Researcher: The starting design is a 72-residue minibinder against a TonB family protein from Dokdonia.

The target sequence, possibly one domain of the protein, is: MKKILFVFALVAGITTMNAQEGVYMKKSTTLRLEEVPPTWPGCTGSINDKNNCLRQKLATHVVRNMKFPSDYQKGARVVVDMLINKEGKPVVNNITGGTPGMQKAVKTAIMTIPQLKPGNIGGTPKESKLKLPFTF

The starting binder is: EIERAIQQLIIFIINFEMTIIFLKEQEEEGEDEEDRKARLEAIGHYRIRIEMYLRTFRQLRELLKEEEEANQ

The predicted pose of the binder on its target:
Amino acid sequence: MKKILFVFALVAGITTMNAQEGVYMKKSTTLRLEEVPPTWPGCTGSINDKNNCLRQKLATHVVRNMKFPSDYQKGARVVVDMLINKEGKPVVNNITGGTPGMQKAVKTAIMTIPQLKPGNIGGTPKESKLKLPFTF
Amino acid sequence: EIERAIQQLIIFIINFEMTIIFLKEQEEEGEDEEDRKARLEAIGHYRIRIEMYLRTFRQLRELLKEEEEANQ
């Protein structure tokens, strides 16, 4: 009875929040050579727009392409240290936290992301470091 | 459906945590005081949202487990 009402309200609230949760207004100050992050296929707009789009697409892709492993540990936190290389492909450097199954599930999903446009600084392609946290 | 809501919560949490990491990496010496305050305020708001979403995520997972057990 009480749980049913709370579940209904929670689900409805989540589905209505989607439109603007991935958009953050920030004060951008460009003080040096323009650093451009990797671009996910289909992301357009300013550097800020492309970066916001990258984060949303990456999170969505990994979540939709992983399965909870049998050794899942409630409350565990897995942090992936990765990069997008100069060719636009993912490279996993290190994974910390969680169980071996959780780390494998996350790494497997990351390795299925599509080839991105590599990041650059001043037009020169560069490796782009990313830190991808998962809390379970 | 509960499963879809759970997936969306995880996606928001990951996005917000990555955004916090990005905002912390934008710290620079000589940063305008107004820009620094806005950046720190944004970090705080994302942390509050993450905590709320984590609680909801765990509640929904418990409900999904209860639902699965009831259907056996």

How does it sit?

Modeller: Every structure and outcome here is predicted, with no measured affinity behind it. The binder has two helices. On the first, Ile10, Ile11, Ile14 and Met18 cover a largely nonpolar target patch that includes Ala59, Val63, Phe68, Leu132 and Phe134, while Glu17 pairs with target Arg77. The second helix reaches target Glu21, Tyr24, Lys74 and Phe136, among others.

Researcher: What happens with proline in place of the binder's Gln7 and phenylalanine in place of Ile11?

Modeller: That candidate is far less likely to bind, by the model. Gln7 rests against target Val63, and Ile11 against target Ala59, Thr60 and Val63. The candidate cannot be placed reliably. Proline may disrupt the first helix, and phenylalanine may crowd the target.

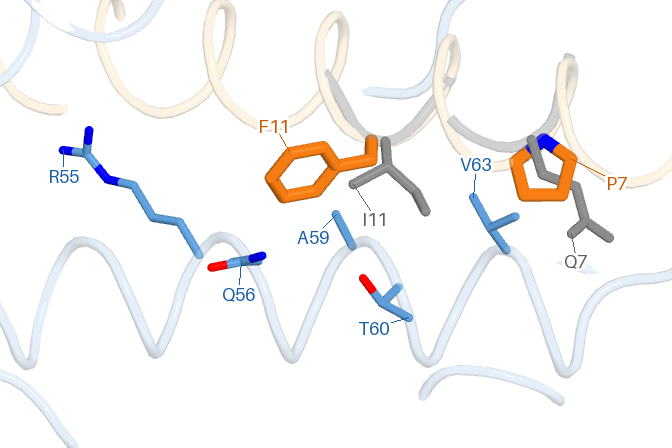
Proline at 7 and phenylalanine at 11 appear near target Ala59, Thr60 and Val63, with old side chains gray, new ones orange and target residues blue. The close-ups each come from a single predicted structure, whose polar contacts are dashed; some don't hold up in repeat predictions, and the text doesn't count them.

Researcher: And threonine in place of Phe12, with isoleucine in place of Ala42?

Modeller: Predicted binding hardly changes. Phe12 lies against target Asn18 and Glu21, whereas threonine only grazes Asn18. Isoleucine keeps alanine's contact with target Tyr24. The ring at 12 seems dispensable, but the starting design stays.

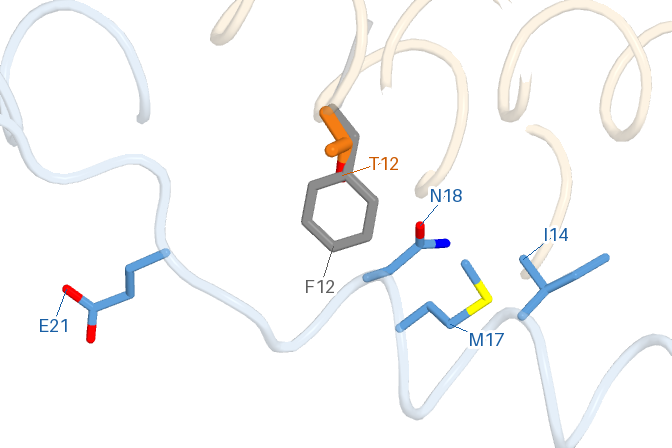
Threonine in place of Phe12, near target Asn18 and Glu21.

Researcher: What about glutamine in place of Phe22 and valine in place of Tyr46?

Modeller: These substitutions are expected to hurt. Phe22 just brushes target Asn51 and Arg55, as Tyr46 does target Val23 and Tyr24, yet the candidate has no dependable placement. Such light contacts do not explain the loss.

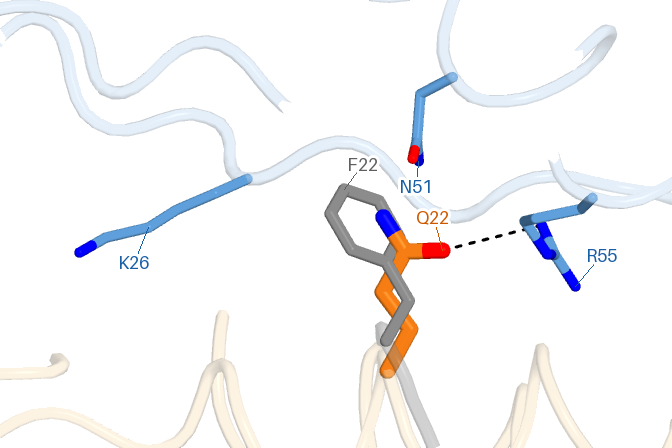
Glutamine in place of Phe22, near target Lys26, Asn51 and Arg55.

Researcher: On the second helix, how about threonine in place of Arg39 and methionine in place of Leu60?

Modeller: By the model, binding becomes less likely. Arg39 skims target Tyr24 and Leu60 skims target Ile14, and the new arrangement is uncertain. The cause could lie within the binder, since threonine suits helices less well than arginine.

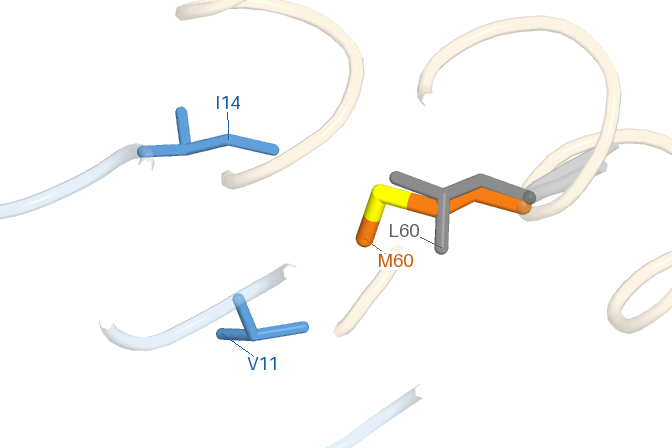
Methionine in place of Leu60, overlaid on the earlier design's pose near target Val11 and Ile14.

Researcher: Suppose glycine goes in place of Ile11, and tyrosine in place of Glu34?

Modeller: That is expected to hurt badly, and no clear binding arrangement emerges. Glycine has no side chain to cover target Ala59, Thr60 and Val63, and tends to loosen helices. Tyrosine cannot reproduce Glu34's salt bridge to target Lys27. Either loss could contribute.

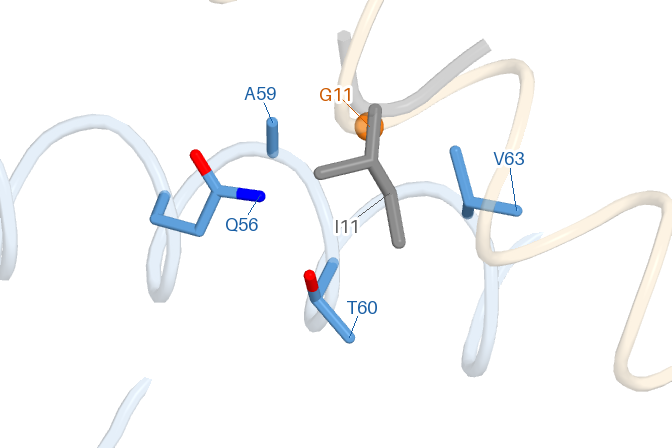
Glycine in place of Ile11, near target Ala59, Thr60 and Val63.

Researcher: And leucine in place of Phe16, with arginine in place of Leu63?

Modeller: The model finds it about as likely to bind, so the starting design remains. Leucine retains little of Phe16's contact with target Glu21, and arginine lets go of target Val7. Binder Glu66 also loses its salt bridge to target Lys3, suggesting that these contacts contribute little.

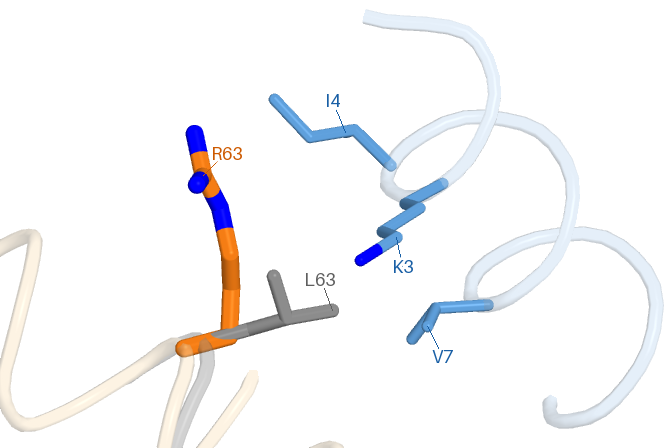
Arginine in place of Leu63, near target Lys3, Ile4 and Val7.

Researcher: What about arginine in place of Gln7 and methionine in place of Ile10?

Modeller: This candidate is far more likely to bind, by the model, and becomes the best design so far, carrying both substitutions forward. Arginine keeps the packing against target Val63 and adds hydrogen bonds to the backbone of target Val63 and Met66. Methionine keeps isoleucine's contacts with target Val63 and Phe68 and extends to Phe136. Binder Arg61 gains a hydrogen bond to that phenylalanine's backbone, though Glu17 loses its bond to target Thr135. Longer, flexible side chains plausibly reach more of this surface, but neither substitution can be credited alone.

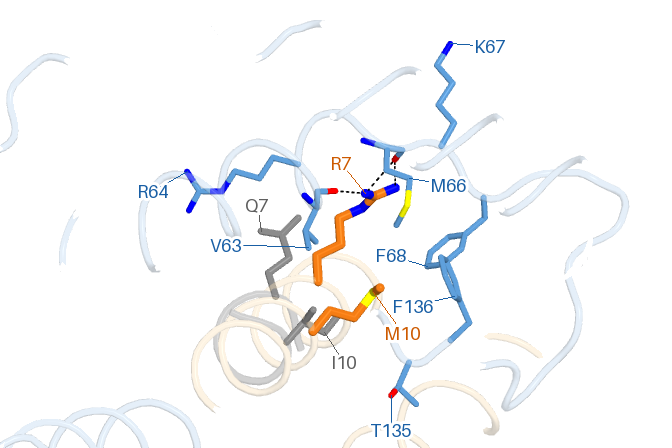
Arginine at 7 and methionine at 10, near target Val63, Met66, Phe68 and Phe136.

Researcher: On that design, what about tyrosine in place of Phe12 and serine in place of Ala42?

Modeller: They are expected to make little difference, and neither is kept. Tyrosine only brushes target Ile14, as Phe12 now does, and serine loses the packing against target Tyr24. Both positions again look tolerant.

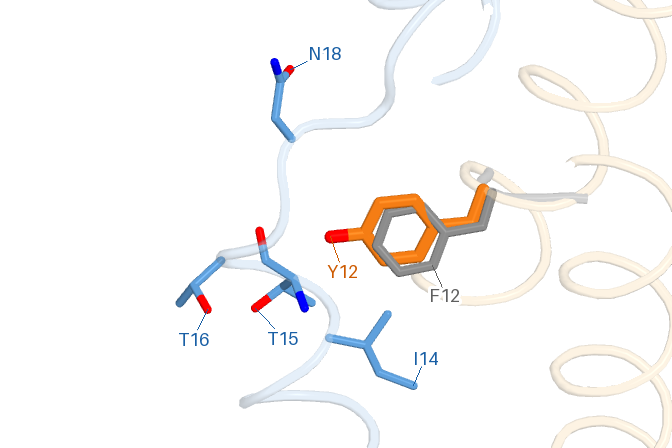
Tyrosine in place of Phe12, near target Ile14 and Asn18.

Researcher: And tryptophan in place of Arg7, with phenylalanine in place of the binder's Ile14?

Modeller: Binding is much less likely, by the model. Tryptophan stays against target Val63 but gives up arginine's backbone hydrogen bonds. Phenylalanine keeps isoleucine's contacts with target Ala59 and Phe134 and adds Val62, Leu132 and Pro133, while the binder shifts. The ring may be pushing it out of position, so touching more residues need not mean fitting better.

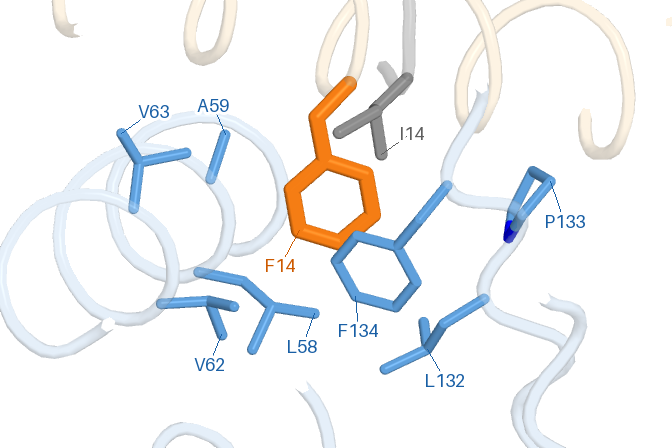
Phenylalanine in place of binder Ile14, near target Ala59, Val62, Leu132 and Phe134.

Researcher: How about valine in place of Ile11 and glutamate in place of Arg49?

Modeller: The prediction is essentially level, and the best design so far stands. Valine, branched and nonpolar like isoleucine, still covers target Ala59, Thr60 and Val63. Glutamate loses Arg49's salt bridge to target Glu21, which suggests that pairing is not essential.

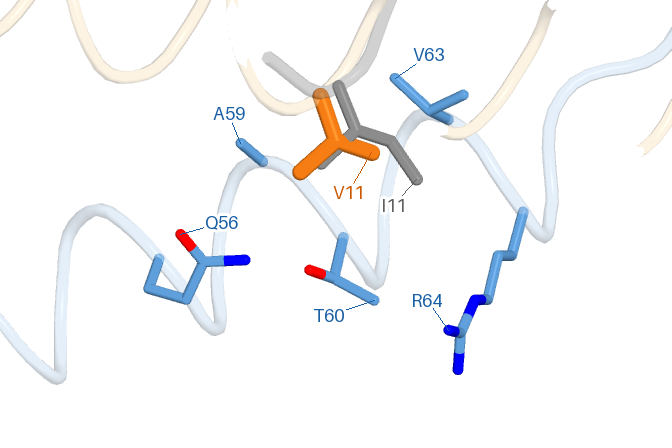
Valine in place of Ile11, near target Ala59, Thr60 and Val63.

Researcher: What happens with alanine in place of Thr19 and lysine in place of Phe57?

Modeller: Together they are expected to help, and both join the best design so far. Alanine packs against target Arg55 where threonine makes a hydrogen bond. Lysine trades packing against target Phe136 for hydrogen bonds to the backbone of target Thr135 and Phe136. Binder Met10 gains contact with target Phe134, and binder Ile14 with target Leu132, although losses include Arg7's bond to target Met66 and Glu62's salt bridge to target Lys74. Alanine may steady the helix, and lysine's amine may suit the exposed oxygens where the modelled target chain ends.

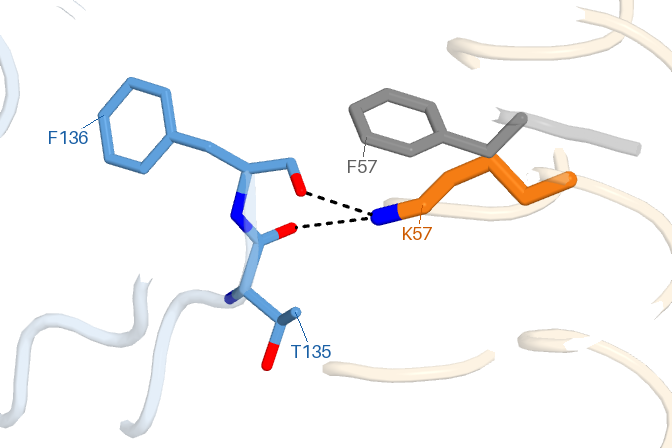
Lysine in place of Phe57, near target Thr135 and Phe136.

Researcher: From there, what about methionine in place of Gln8 and lysine in place of Arg61?

Modeller: That candidate is less likely to bind, by the model. Methionine loses Gln8's already faint contacts. Lysine preserves the backbone hydrogen bond to target Phe136 but leaves target Lys74, and binder Met10, Ile14 and Met18 each shed some packing. Arginine's reach may matter beyond its charge, though position 8 could also be responsible.

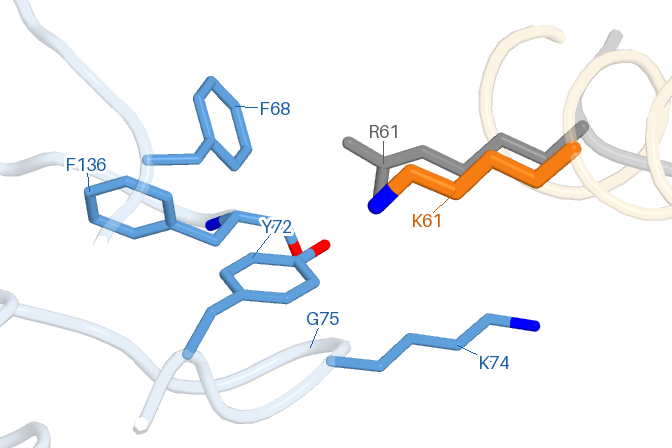
Lysine in place of Arg61, near target Lys74 and Phe136.

Researcher: And glutamate in place of Ile21, with threonine in place of Arg49?

Modeller: The pair is expected to hurt. Ile21 lies against target Lys131 and Pro133, while glutamate keeps only Lys131. Threonine loses contact with target Glu21, as does binder Phe16. Because the candidate with glutamate at 49 tolerates losing that salt bridge, a charge beside the target's nonpolar proline is the likelier cause.

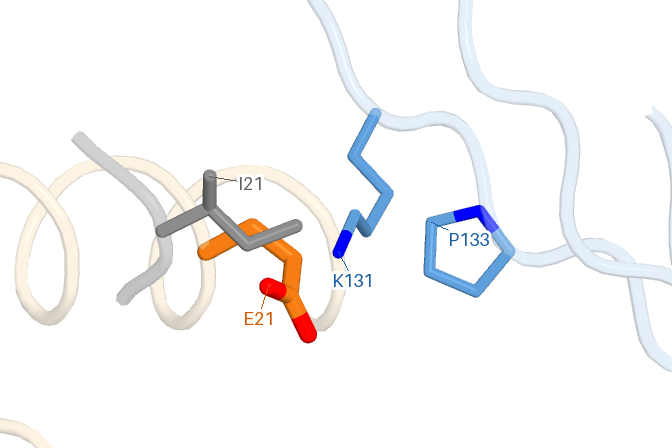
Glutamate in place of Ile21, near target Lys131 and Pro133.

Researcher: Suppose tryptophan goes in place of Ile11, and glutamate in place of Gln26?

Modeller: By the model, binding becomes far less likely. Tryptophan reaches target Gln56 and hydrogen bonds to Thr60 but abandons Val63. Binder Asn15 loses its bond to target Gln56, and binder Ile14 and Met18 lose target Leu132 and Leu58 respectively, despite some new packing elsewhere. Position 26 remains marginal, near target Lys26. The bulky ring probably fits poorly against the target helix.

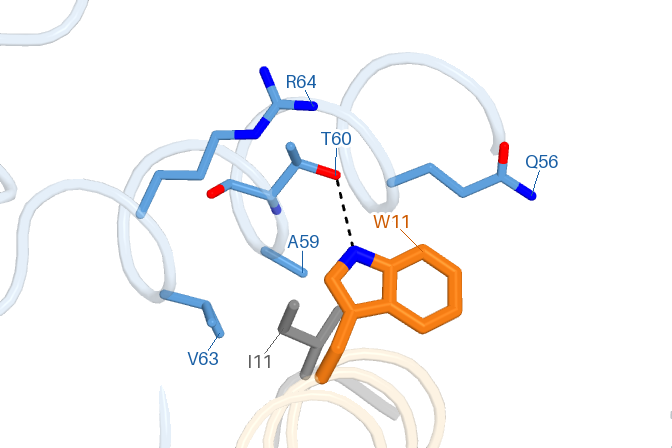
Tryptophan in place of Ile11, near target Gln56, Thr60 and Val63.

Researcher: What about valine in place of Leu23 and, in the binder's loop, glutamine in place of Glu31?

Modeller: They are expected to hurt. Position 23 exchanges a glancing contact with target Met25 for others with Val23 and Tyr24, and position 31 goes from no stable contact to grazing target Lys26. Some contacts appear elsewhere, but those from binder Ile14, Asn15 and Met18 to target Leu132, Gln56 and Leu58 disappear. The local contacts do not explain why.

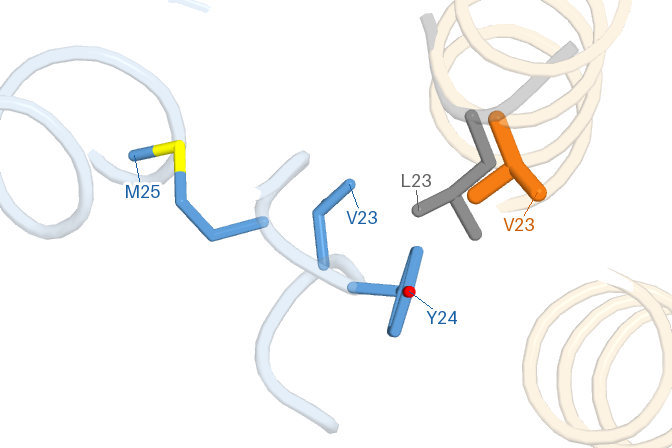
Valine in place of Leu23, near target Val23, Tyr24 and Met25.

Researcher: And tyrosine in place of Ile2, with aspartate in place of Met18?

Modeller: The model makes this candidate far less likely to bind and cannot position it with confidence. Ile2 sits against target Val7 and Val11, and Met18 among target Arg55, Leu58 and Leu132. Burying a short, charged aspartate beside those leucines is probably costly, even with an arginine nearby, though tyrosine may also interfere.

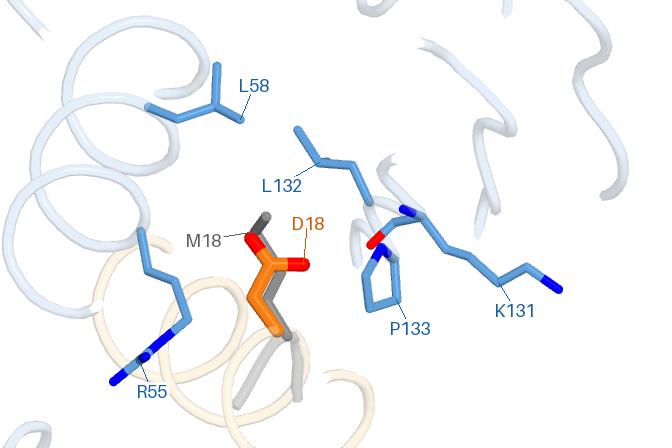
Aspartate in place of Met18, overlaid on the earlier design's pose near target Arg55, Leu58 and Leu132.

Researcher: How about valine in place of Ala5 and isoleucine in place of Glu17?

Modeller: Those are expected to hurt greatly, leaving no trustworthy placement. Ala5 lies against target Val11 and Ile14, where valine may lack room. Glu17 rests on target Pro133 and forms a salt bridge with target Arg77 that isoleucine cannot make. The effects cannot be separated here.

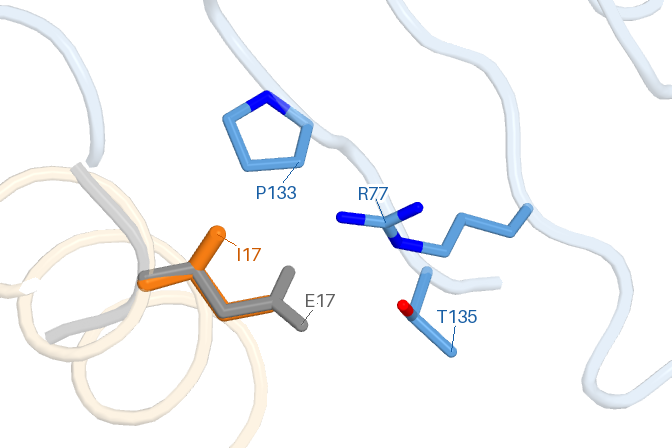
Isoleucine in place of Glu17, overlaid on the earlier design's pose near target Arg77, Pro133 and Thr135.

Researcher: Which design ranks highest overall?

Modeller: The one carrying Arg7, Met10, Ala19 and Lys57, which by the model is far more likely to bind than the start.

Its sequence is: EIERAIRQLMIFIINFEMAIIFLKEQEEEGEDEEDRKARLEAIGHYRIRIEMYLRTKRQLRELLKEEEEANQ

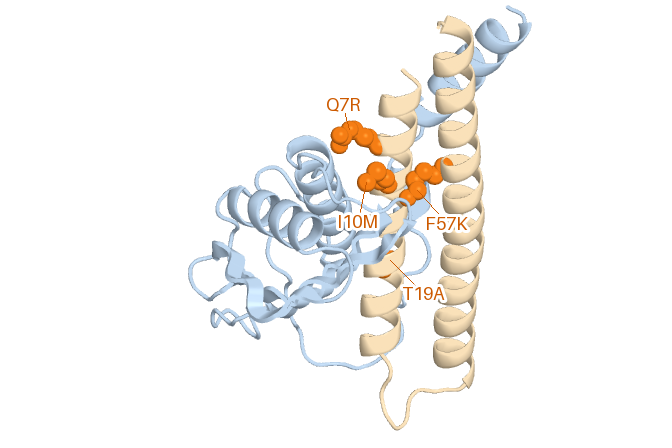
The whole final complex, with the target pale blue, the binder pale orange and side chains that differ from the start as orange spheres.

Researcher: What does this target want from a binder?

Modeller: The predictions favor a nonpolar stripe along the first helix: Met10 against target Val63 and Phe68, isoleucine or valine at 11 against target Ala59 and Val63, Ile14 against target Phe134, Met18 against target Leu58 and Leu132, and Ile21 against target Pro133. Around it, they favor Arg7, Lys57 and Arg61 donating hydrogen bonds to the target backbone, Glu17 pairing with target Arg77, and a small Ala19 beside target Arg55. Binder positions 12, 16, 42 and 63 look more forgiving.

Because the substitutions come in pairs, these individual preferences are inferences. With that caution, the predictions argue against proline or glycine in the first helix's binding face, aromatic bulk at 11 or 14, negative charge at 18 or 21, and giving up the polar contacts at 7 and 17.